Student: The target is outer membrane protein assembly factor BamE from Diaphorobacter.

Target sequence: MTTRTAGRSWPVSLRTVAATLLLGAALTGCAHFSAPEPGASTAQVQSHMGAPLNVSTLPEGGQRWLYSTLPMGREVYHANFDAAGRLTSFNQVLDFLHLSRFPVGSTRHQVLDFFGPPYEITEVASFRGKVWTYRFMDDMNLRRLGHIHIGLDDRVAKVMFTDEPTADDFRAF

Starting minibinder sequence: SKWEEIYKKLEELAKKYGVSPFTIQQGFGLYFLFKDNGEDDDYDYFLYMYKNLSSKKKKALKELLDYYFRKFVQ

Backbone model:
């Protein structure tokens, strides 16, 4: 049985769309992809995006899958699945809201499970412990740093924010 | 920046081996954390991810890490 697409409305091909997506990823210096649609299965998401960095259990038997672009990029994603293995949401979580509300007293492991690997880990004279720095884009599309301070007790003590310091952010020639 | 150069190399390797650049990007991030932090728990995250990579993805990640070491760490 031959099937024909009679009355094809648009000349846009799947190859053209795929090429556009690949070029977009190259321009930003981090991987880009089409966000998976709600209702997708775990197999479909894994085929599209690959294996997650980590899988966490959600309260009602679902799963949270972690995807990160750091240190090269500025995005972290949570893919949330219900207990039947169906995607309920796909959210970029590396932003001011999630960083600023991250609970003081959380363990280092909880930071890693939520945000993944940081952009940088440093020690500073004014704080006893390690500082996990995440880079992100704020609501005004400005490059920012979120500094999660992890004390000697291996727990979050505070989160602070600064502008990302780079001469390349100025359009000076 | 070095990250733009590393990402361009990642794209090249992903194309060479016919693999998604996103998975390689994540693997690099986990190795980078382990390299700088050194905690056993961070290593377990990297091992888990690495063990589940295909042979082609392992080769791409290894070559990306080798590129990073040779060019930026010395």
């Amino acid at each position: 049985m031959t099937t024909r697409t009679a009355g094809r409305s648009w000349p846009v091909s799947l190859r053209t769309v795929a090429a556009t997506l690949l070029l977009g990823a190259a321009l930003t210096g981090c991987a880009h992809f089409s966000a998976p649609e709600p209702g997708a299965s775990t197999a479909q998401v894994q085929s599209h995006m690959g294996a997650p960095l980590n899988v966490s259990t959600l309260p009602e038997g679902g799963q949270r899958w972690l995807y990160s672009t750091l240190p090269m990029g500025r995005e972290v994603y949570h893919a949330n699945f219900d207990a039947a293995g169906r995607l309920t949401s796909f959210n970029q979580v590396l932003d001011f809201l999630h960083l600023s509300r991250f609970p003081v007293g959380s363990t280092r492991h909880q930071v890693l499970d939520f945000f993944g690997p940081p952009y940088e880990i440093t020690e500073v004279a004014s704080f006893r412990g390690k500082v996990w720095t995440y880079r992100f884009m704020d609501d005004m599309n400005l490059r920012r740093l979120g500094h999660i301070h992890i004390g000697l007790d291996d727990r979050v003590a505070k989160v602070m924010f600064t502008d990302e310091p780079t001469a390349d952010d100025f359009r000076a020639f | 920046s070095k990250w733009e150069e590393i990402y361009k190399k990642l794209e090249e390797l992903a194309k060479k081996y016919g693999v998604s650049p996103f998975t390689i990007q994540q693997g690099f991030g986990l190795y980078f954390l382990f390299k700088d932090n050194g905690e056993d728990d961070d290593y377990d995250y990297f091992l888990y991810m690495y063990k589940n990579l295909s042979s082609k993805k392992k080769k791409a990640l290894k070559e990306l890490l080798d590129y990073y070491f040779r060019k930026f760490v010395q």

All structures and binding outcomes here are predictions, with no measurements behind them.

Is Glu11 to Asp likely to make the binder stickier toward the target?

Tutor: No, likely less sticky. Binder Glu11, in helix 1, has no lasting contact with the target, so contacts don't explain why the mutant cannot be placed reliably. Aspartate favors helices less than glutamate does, which may matter. The starting design remains the parent.

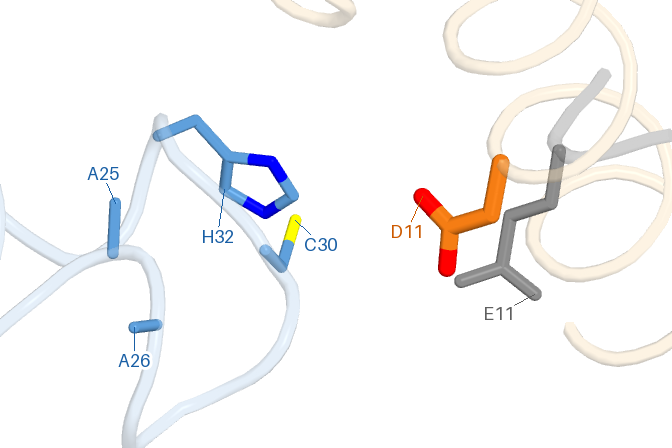
Binder Glu11 to Asp, with the old side chain gray, the new one orange, and target Ala25, Ala26, Cys30 and His32 blue. The close-ups each come from a single predicted structure, whose polar contacts are dashed; a bond that most other predictions lack is treated as absent in the text.

Student: I'm thinking about Leu33 to Glu for the binder. Worth it?

Tutor: Probably not; binding is predicted to fall sharply. Binder Leu33, in helix 2, nestles among target Leu112, Pro117, Pro118 and Trp132. The mutant has no dependable bound position, probably because burying a charge in that nonpolar patch is costly.

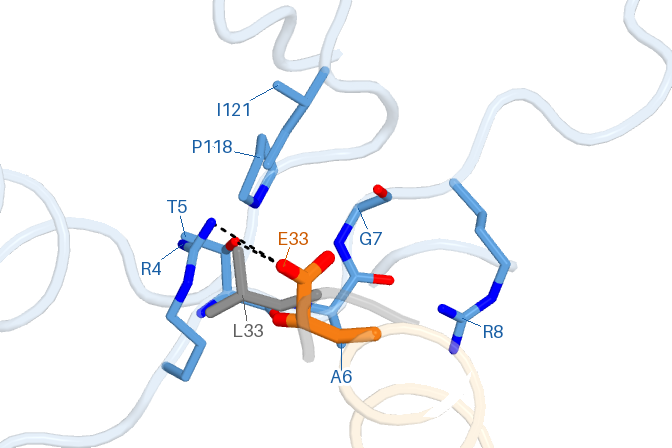
Binder Leu33 to Glu, with target residues including Arg4, Arg8, Pro118 and Ile121.

Student: What is the expected binding outcome of Trp3 to Ile together with Thr23 to Trp?

Tutor: Probably much diminished binding. Binder Trp3, in helix 1, lies against target Pro71, Met72 and Tyr119, while binder Thr23, in helix 2, grazes target Met49 and Gly50. The mutant's placement is uncertain. Losing a broad ring at one site or adding bulk at the other could be responsible.

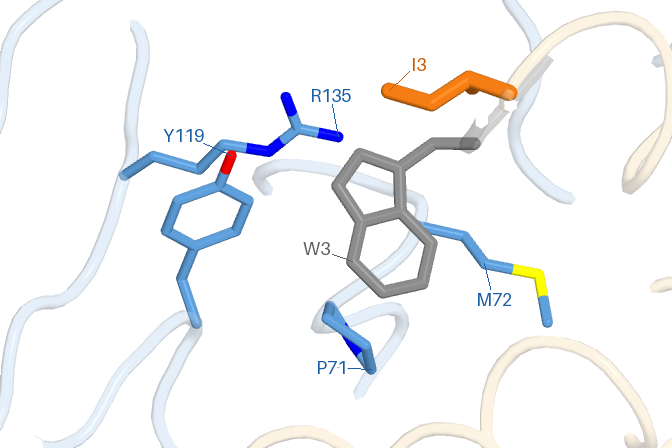
Binder Trp3 to Ile, overlaid on the parent's pose, with target Pro71, Met72, Tyr119 and Arg135.

Student: Would the binder bind better or worse after Leu64 to Lys?

Tutor: Far worse, the predictions suggest. Binder Leu64, in helix 4, only brushes target Met72, yet the mutant yields no convincing complex. That faint contact explains little; a charge here may disturb the binder's own core.

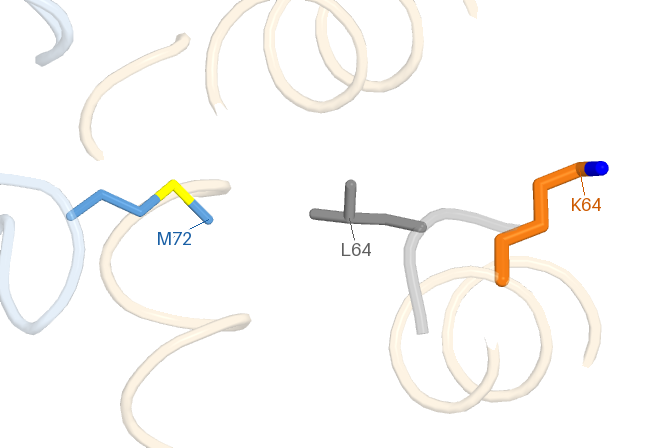
Binder Leu64 to Lys, overlaid on the parent's pose, with target Met72.

Student: Is Gln26 to Tyr likely to make the binder stickier?

Tutor: No, likely much less sticky. From helix 2, binder Gln26 hydrogen-bonds to the backbone of target Ala51 and Ser68 and rests against Leu53 and Tyr67. The mutant has no clear docking position. A bulky ring presumably cannot reproduce the bonds of a slim amide that both donates and accepts.

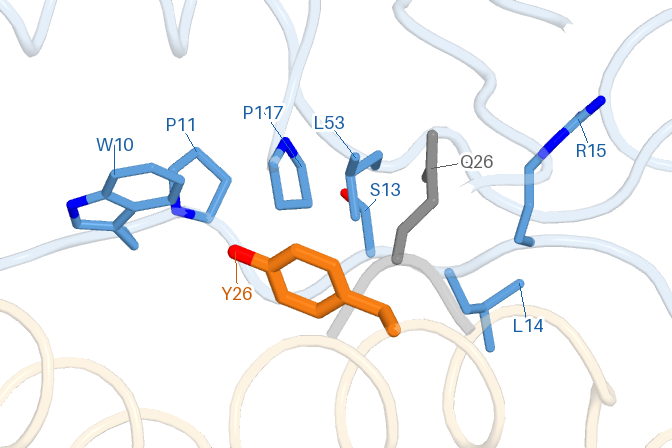
Binder Gln26 to Tyr, with target residues including Trp10, Leu14, Leu53 and Pro117.

Student: How about Gln25 to Ile with Met49 to His? Worth it?

Tutor: Not for binding; little change is expected. Binder Gln25, in helix 2, hydrogen-bonds to the backbone of target Thr69 and leans on that residue and Met72. Isoleucine keeps only the packing with Thr69. In binder helix 3, His49 skims target Leu53, where methionine has no regular contact.

Elsewhere, binder Asn37 gains a backbone hydrogen bond with target Lys130, while binder Phe32 and Leu33 lose target Pro71 and Pro117, respectively. Gains and losses may cancel, and neither substitution is kept.

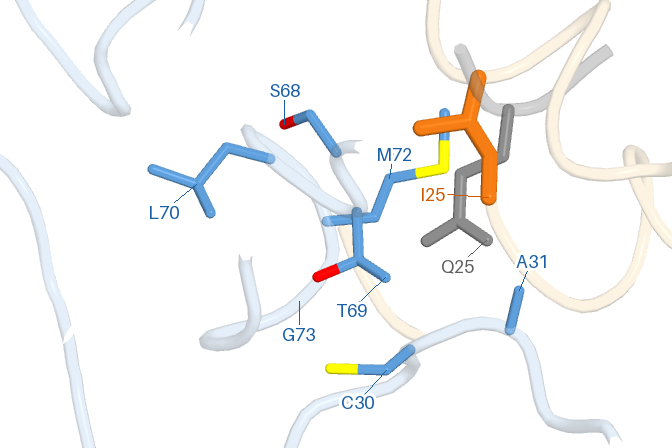
Binder Gln25 to Ile, with target residues including Ser68, Thr69 and Met72.

Student: What is the expected outcome of Leu10 to Met plus Asn37 to Asp?

Tutor: Probably greatly diminished binding. Binder Leu10, in helix 1, meets target Met72. Binder Asn37, in helix 2, touches target Ile121 and hydrogen-bonds to Lys130. No trustworthy arrangement emerges for the mutant. Methionine may fit less snugly, or aspartate may be costly to bury, but their effects cannot be separated.

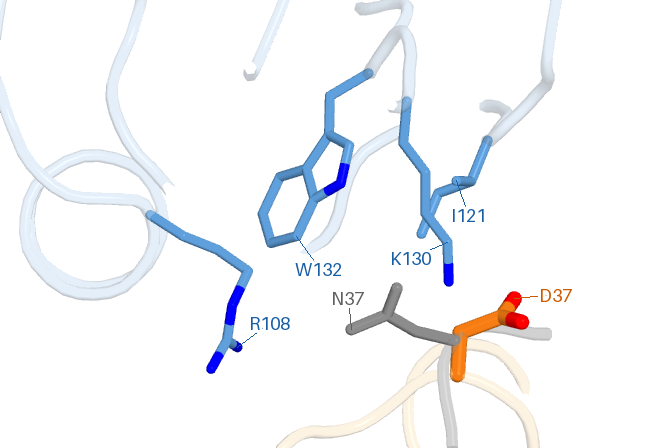
Binder Asn37 to Asp, overlaid on the parent's pose, with target Arg108, Ile121, Lys130 and Trp132.

Student: Would binding be better or worse after Gln25 to Val?

Tutor: Much worse, by prediction, with no settled binding mode. Valine cannot make glutamine's hydrogen bond to target Thr69, but neither can isoleucine, which is tolerated alongside binder His49. Valine may be too short to preserve the packing, or the histidine may compensate in that double mutant.

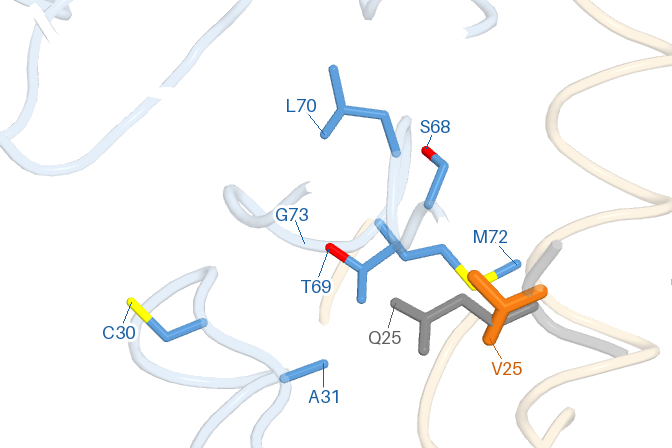
Binder Gln25 to Val, with target residues including Ser68, Thr69 and Met72.

Student: Is Phe22 to Ile likely to make the binder stickier?

Tutor: Yes, likely far stickier. In helix 2, binder Phe22 sits against target Met49, Tyr67 and Thr69, whereas isoleucine meets target Phe33 and Tyr67. Binder Leu33 gains target Tyr119, and binder Phe34 gains target Pro117 and Pro118. Binder Gln26 loses its bond to target Ala51, and binder Phe32 leaves target Pro71. The smaller nonpolar side chain may let the helix seat better. This mutant becomes the parent.

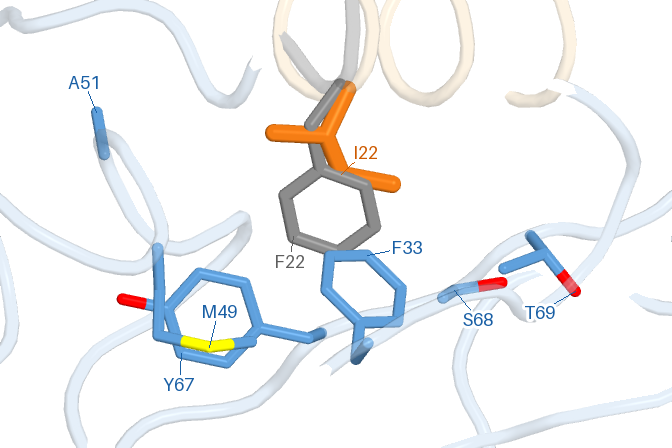
Binder Phe22 to Ile, with the old binder overlaid on the new pose and target residues including Phe33, Met49, Tyr67 and Thr69.

Student: I'm considering Leu30 to Ala with Asp36 to Ile. Worth it?

Tutor: Probably, yes. A large gain in binding is predicted. Both lie in helix 2. Binder Leu30 presses against target Leu53 and Pro117, which alanine hardly reaches. Binder Asp36 has no consistent partner, but isoleucine lies along target Glu120 and Ile121.

The binder shifts, restoring its Gln26 bond to target Ala51 and its Phe32 contact with target Pro71, while its Phe34 loses some packing. Less bulk at 30 may ease the fit, and isoleucine adds nonpolar contact, though neither is tested alone. Both join Ile22 in the parent.

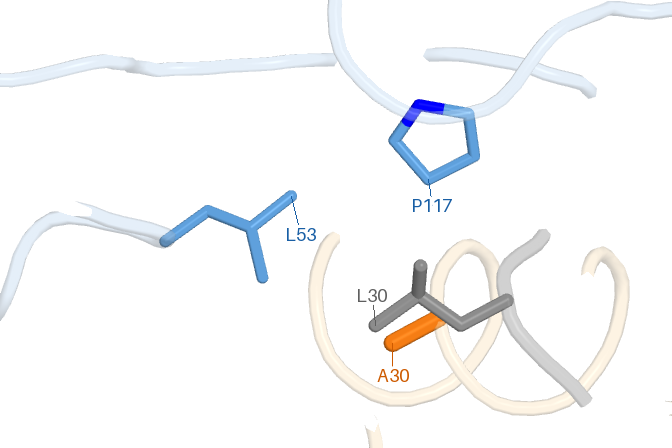
Binder Leu30 to Ala, with target Leu53 and Pro117.

Student: What is the expected binding outcome of Met49 to Gly?

Tutor: Probably strongly diminished binding. In this parent, binder Met49 lightly touches target Leu53, and glycine loses even that. The binder moves and finds other contacts, but its Leu33 leaves target Leu112 and Trp132, and its Ile36 leaves target Glu120. Since histidine is tolerated in the earlier pair, the trouble may be glycine loosening helix 3.

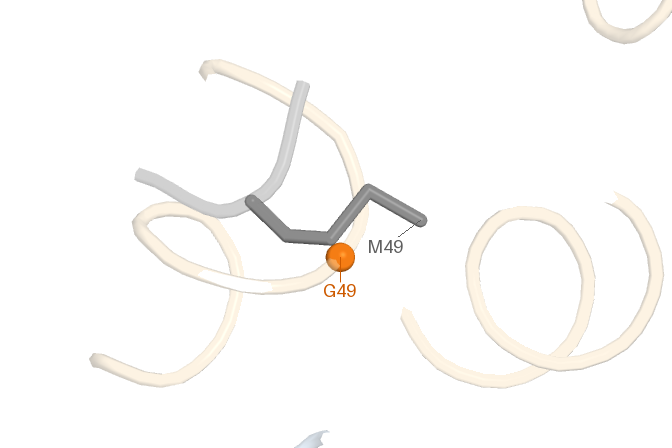
Binder Met49 to Gly, with the old binder overlaid on the new pose.

Student: Would the binder bind better or worse after Ile22 to Tyr?

Tutor: It is expected to bind far worse. Binder Ile22 now only skirts target Met49, Tyr67, Ser68 and Thr69, and the tyrosine mutant cannot be positioned with confidence. Phenylalanine also fares worse than isoleucine, suggesting that an aromatic ring is too bulky here.

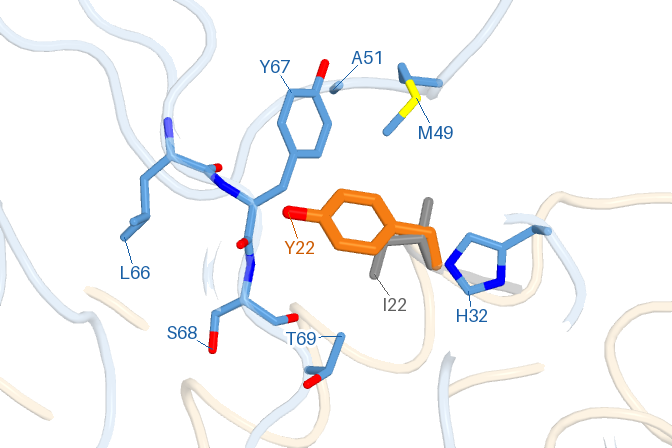
Binder Ile22 to Tyr, overlaid on the parent's pose, with target residues including Met49, Tyr67, Ser68 and Thr69.

Student: Are Asn37 to Leu and Tyr45 to Leu together likely to make it stickier?

Tutor: No, likely far less sticky. Binder Leu37 keeps target Ile121 and adds Trp132, but loses asparagine's hydrogen bonds with Lys130. Binder Tyr45, in helix 3, contacts target Leu53 and Leu112 and hydrogen-bonds to Asn54, whereas leucine merely grazes Leu53. The binder also shifts. Lost polar bonds, lost ring surface or both could be to blame.

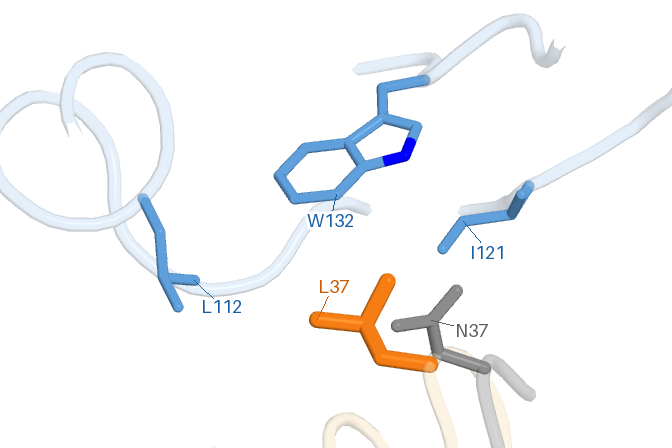
Binder Asn37 to Leu, with the old binder overlaid on the new pose and target Leu112, Ile121 and Trp132.

Student: What about Tyr48 to Lys? Worth it?

Tutor: Probably, yes. A gain in binding is predicted. Binder Tyr48, in helix 3, makes no sustained target contact, and lysine just reaches target Asn54. A few interactions disappear, including binder Glu39's salt bridge with target Lys130 and binder Tyr45's hydrogen bond to target Asn54, so contacts don't explain the gain. Lys48 is carried into the parent.

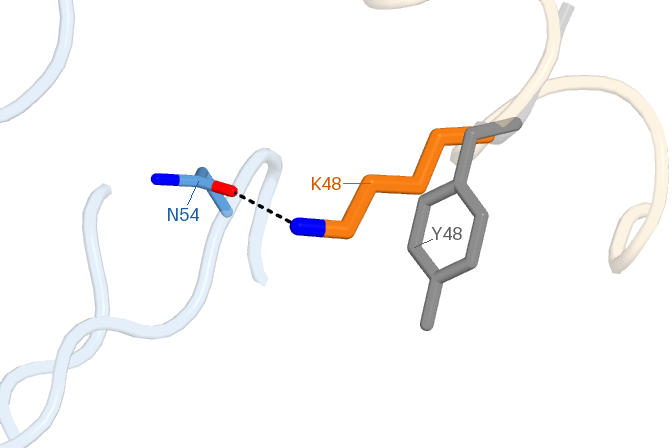
Binder Tyr48 to Lys, with target Asn54.

Student: What is the expected outcome of Ile36 to Glu?

Tutor: Probably about unchanged binding. Glutamate keeps the contact with target Ile121 but drops Glu120. Binder Phe32 and Asn37 gain target Tyr119 and Trp132, respectively, while binder Leu33 loses target Pro118. Position 36 apparently need not be nonpolar, and reaching target Ile121 may be enough. The parent keeps isoleucine.

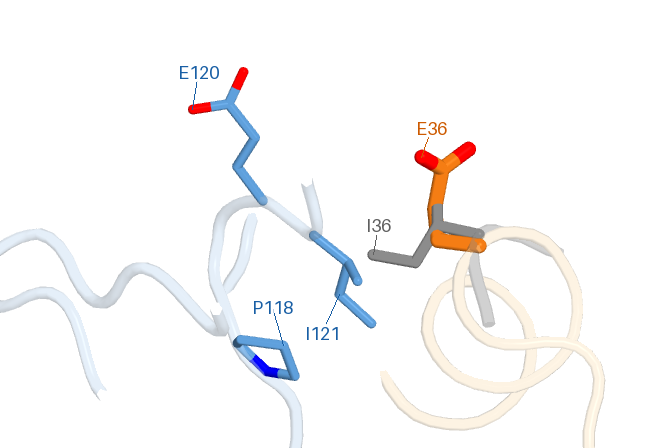
Binder Ile36 to Glu, with target Pro118, Glu120 and Ile121.

Student: Would binding be better or worse after Phe28 to Leu?

Tutor: Much worse, as modelled. Binder Phe28, in helix 2, covers target Pro71 and Met72, while leucine scarcely reaches Met72. Binder Gln26 also loses target Tyr67. Proline and methionine both pair well with aromatic faces, so the ring itself probably matters.

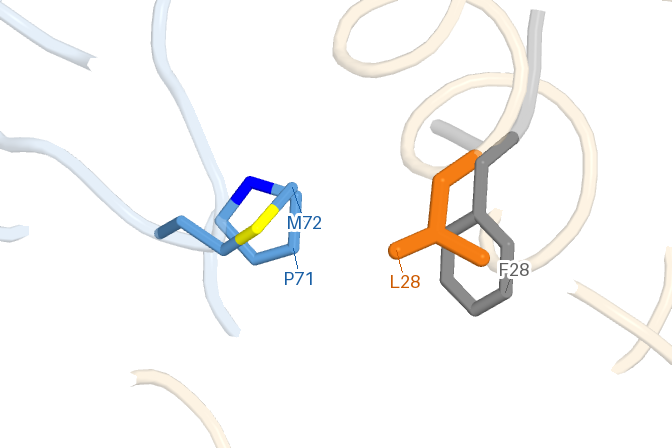
Binder Phe28 to Leu, with target Pro71 and Met72.

Student: Is Tyr45 to Glu likely to make the binder stickier?

Tutor: No, likely much less sticky. Binder Tyr45 rests on target Leu53, Asn54 and Leu112, and glutamate holds none of them. The binder shifts, and its Leu33 loses target Pro118 and Trp132. A smaller, charged side chain seems a poor match for those leucines.

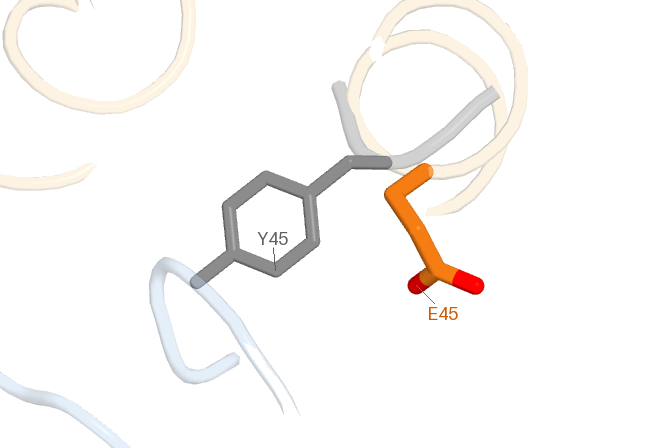
Binder Tyr45 to Glu, with the old binder overlaid on the new pose.

Student: Which design comes out best overall?

Tutor: The one carrying Phe22 to Ile, Leu30 to Ala, Asp36 to Ile and Tyr48 to Lys. It is predicted to bind far better than the start, with a confidently modelled interface.

Final sequence: SKWEEIYKKLEELAKKYGVSPITIQQGFGAYFLFKINGEDDDYDYFLKMYKNLSSKKKKALKELLDYYFRKFVQ

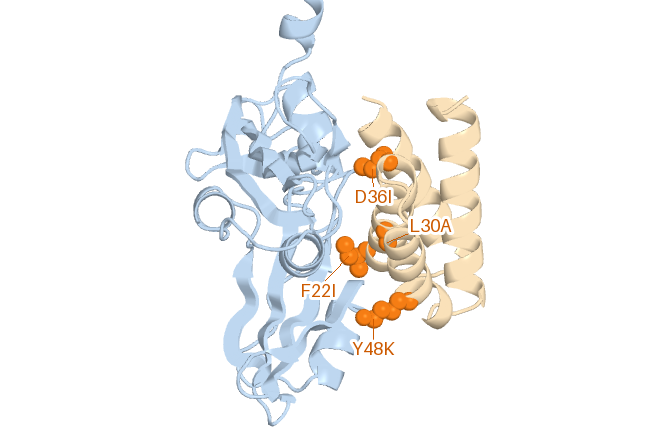
The final complex, with the target pale blue, the binder pale orange and side chains that differ from the start as orange spheres.

Student: What does this target want from a binder?

Tutor: The predictions favor covering two nonpolar patches. Around target Pro71 and Met72 sit binder Trp3, Ile6, Tyr7, Leu10, Phe28 and Phe32, with an aromatic ring preferred at 28. Target Leu112, Pro117, Pro118 and Trp132 take nonpolar binder Leu33, and the ring of binder Tyr45 spans target Leu53 and Leu112.

Polar contacts complete the interface. Binder Gln26 offers an amide to the target backbone, binder Asn37 bonds with target Lys130, and binder Asp41 and Asp42, never varied here, form salt bridges with target Arg108.

On the binder, the predictions also favor a compact nonpolar residue at 22, alanine at 30 paired with isoleucine or glutamate at 36, and lysine over tyrosine at 48. They argue against aromatic rings at 22 or 26, glutamate at 33 or 45, valine at 25, and substitutions that may unsettle the fold, such as Asp11, Gly49 and Lys64.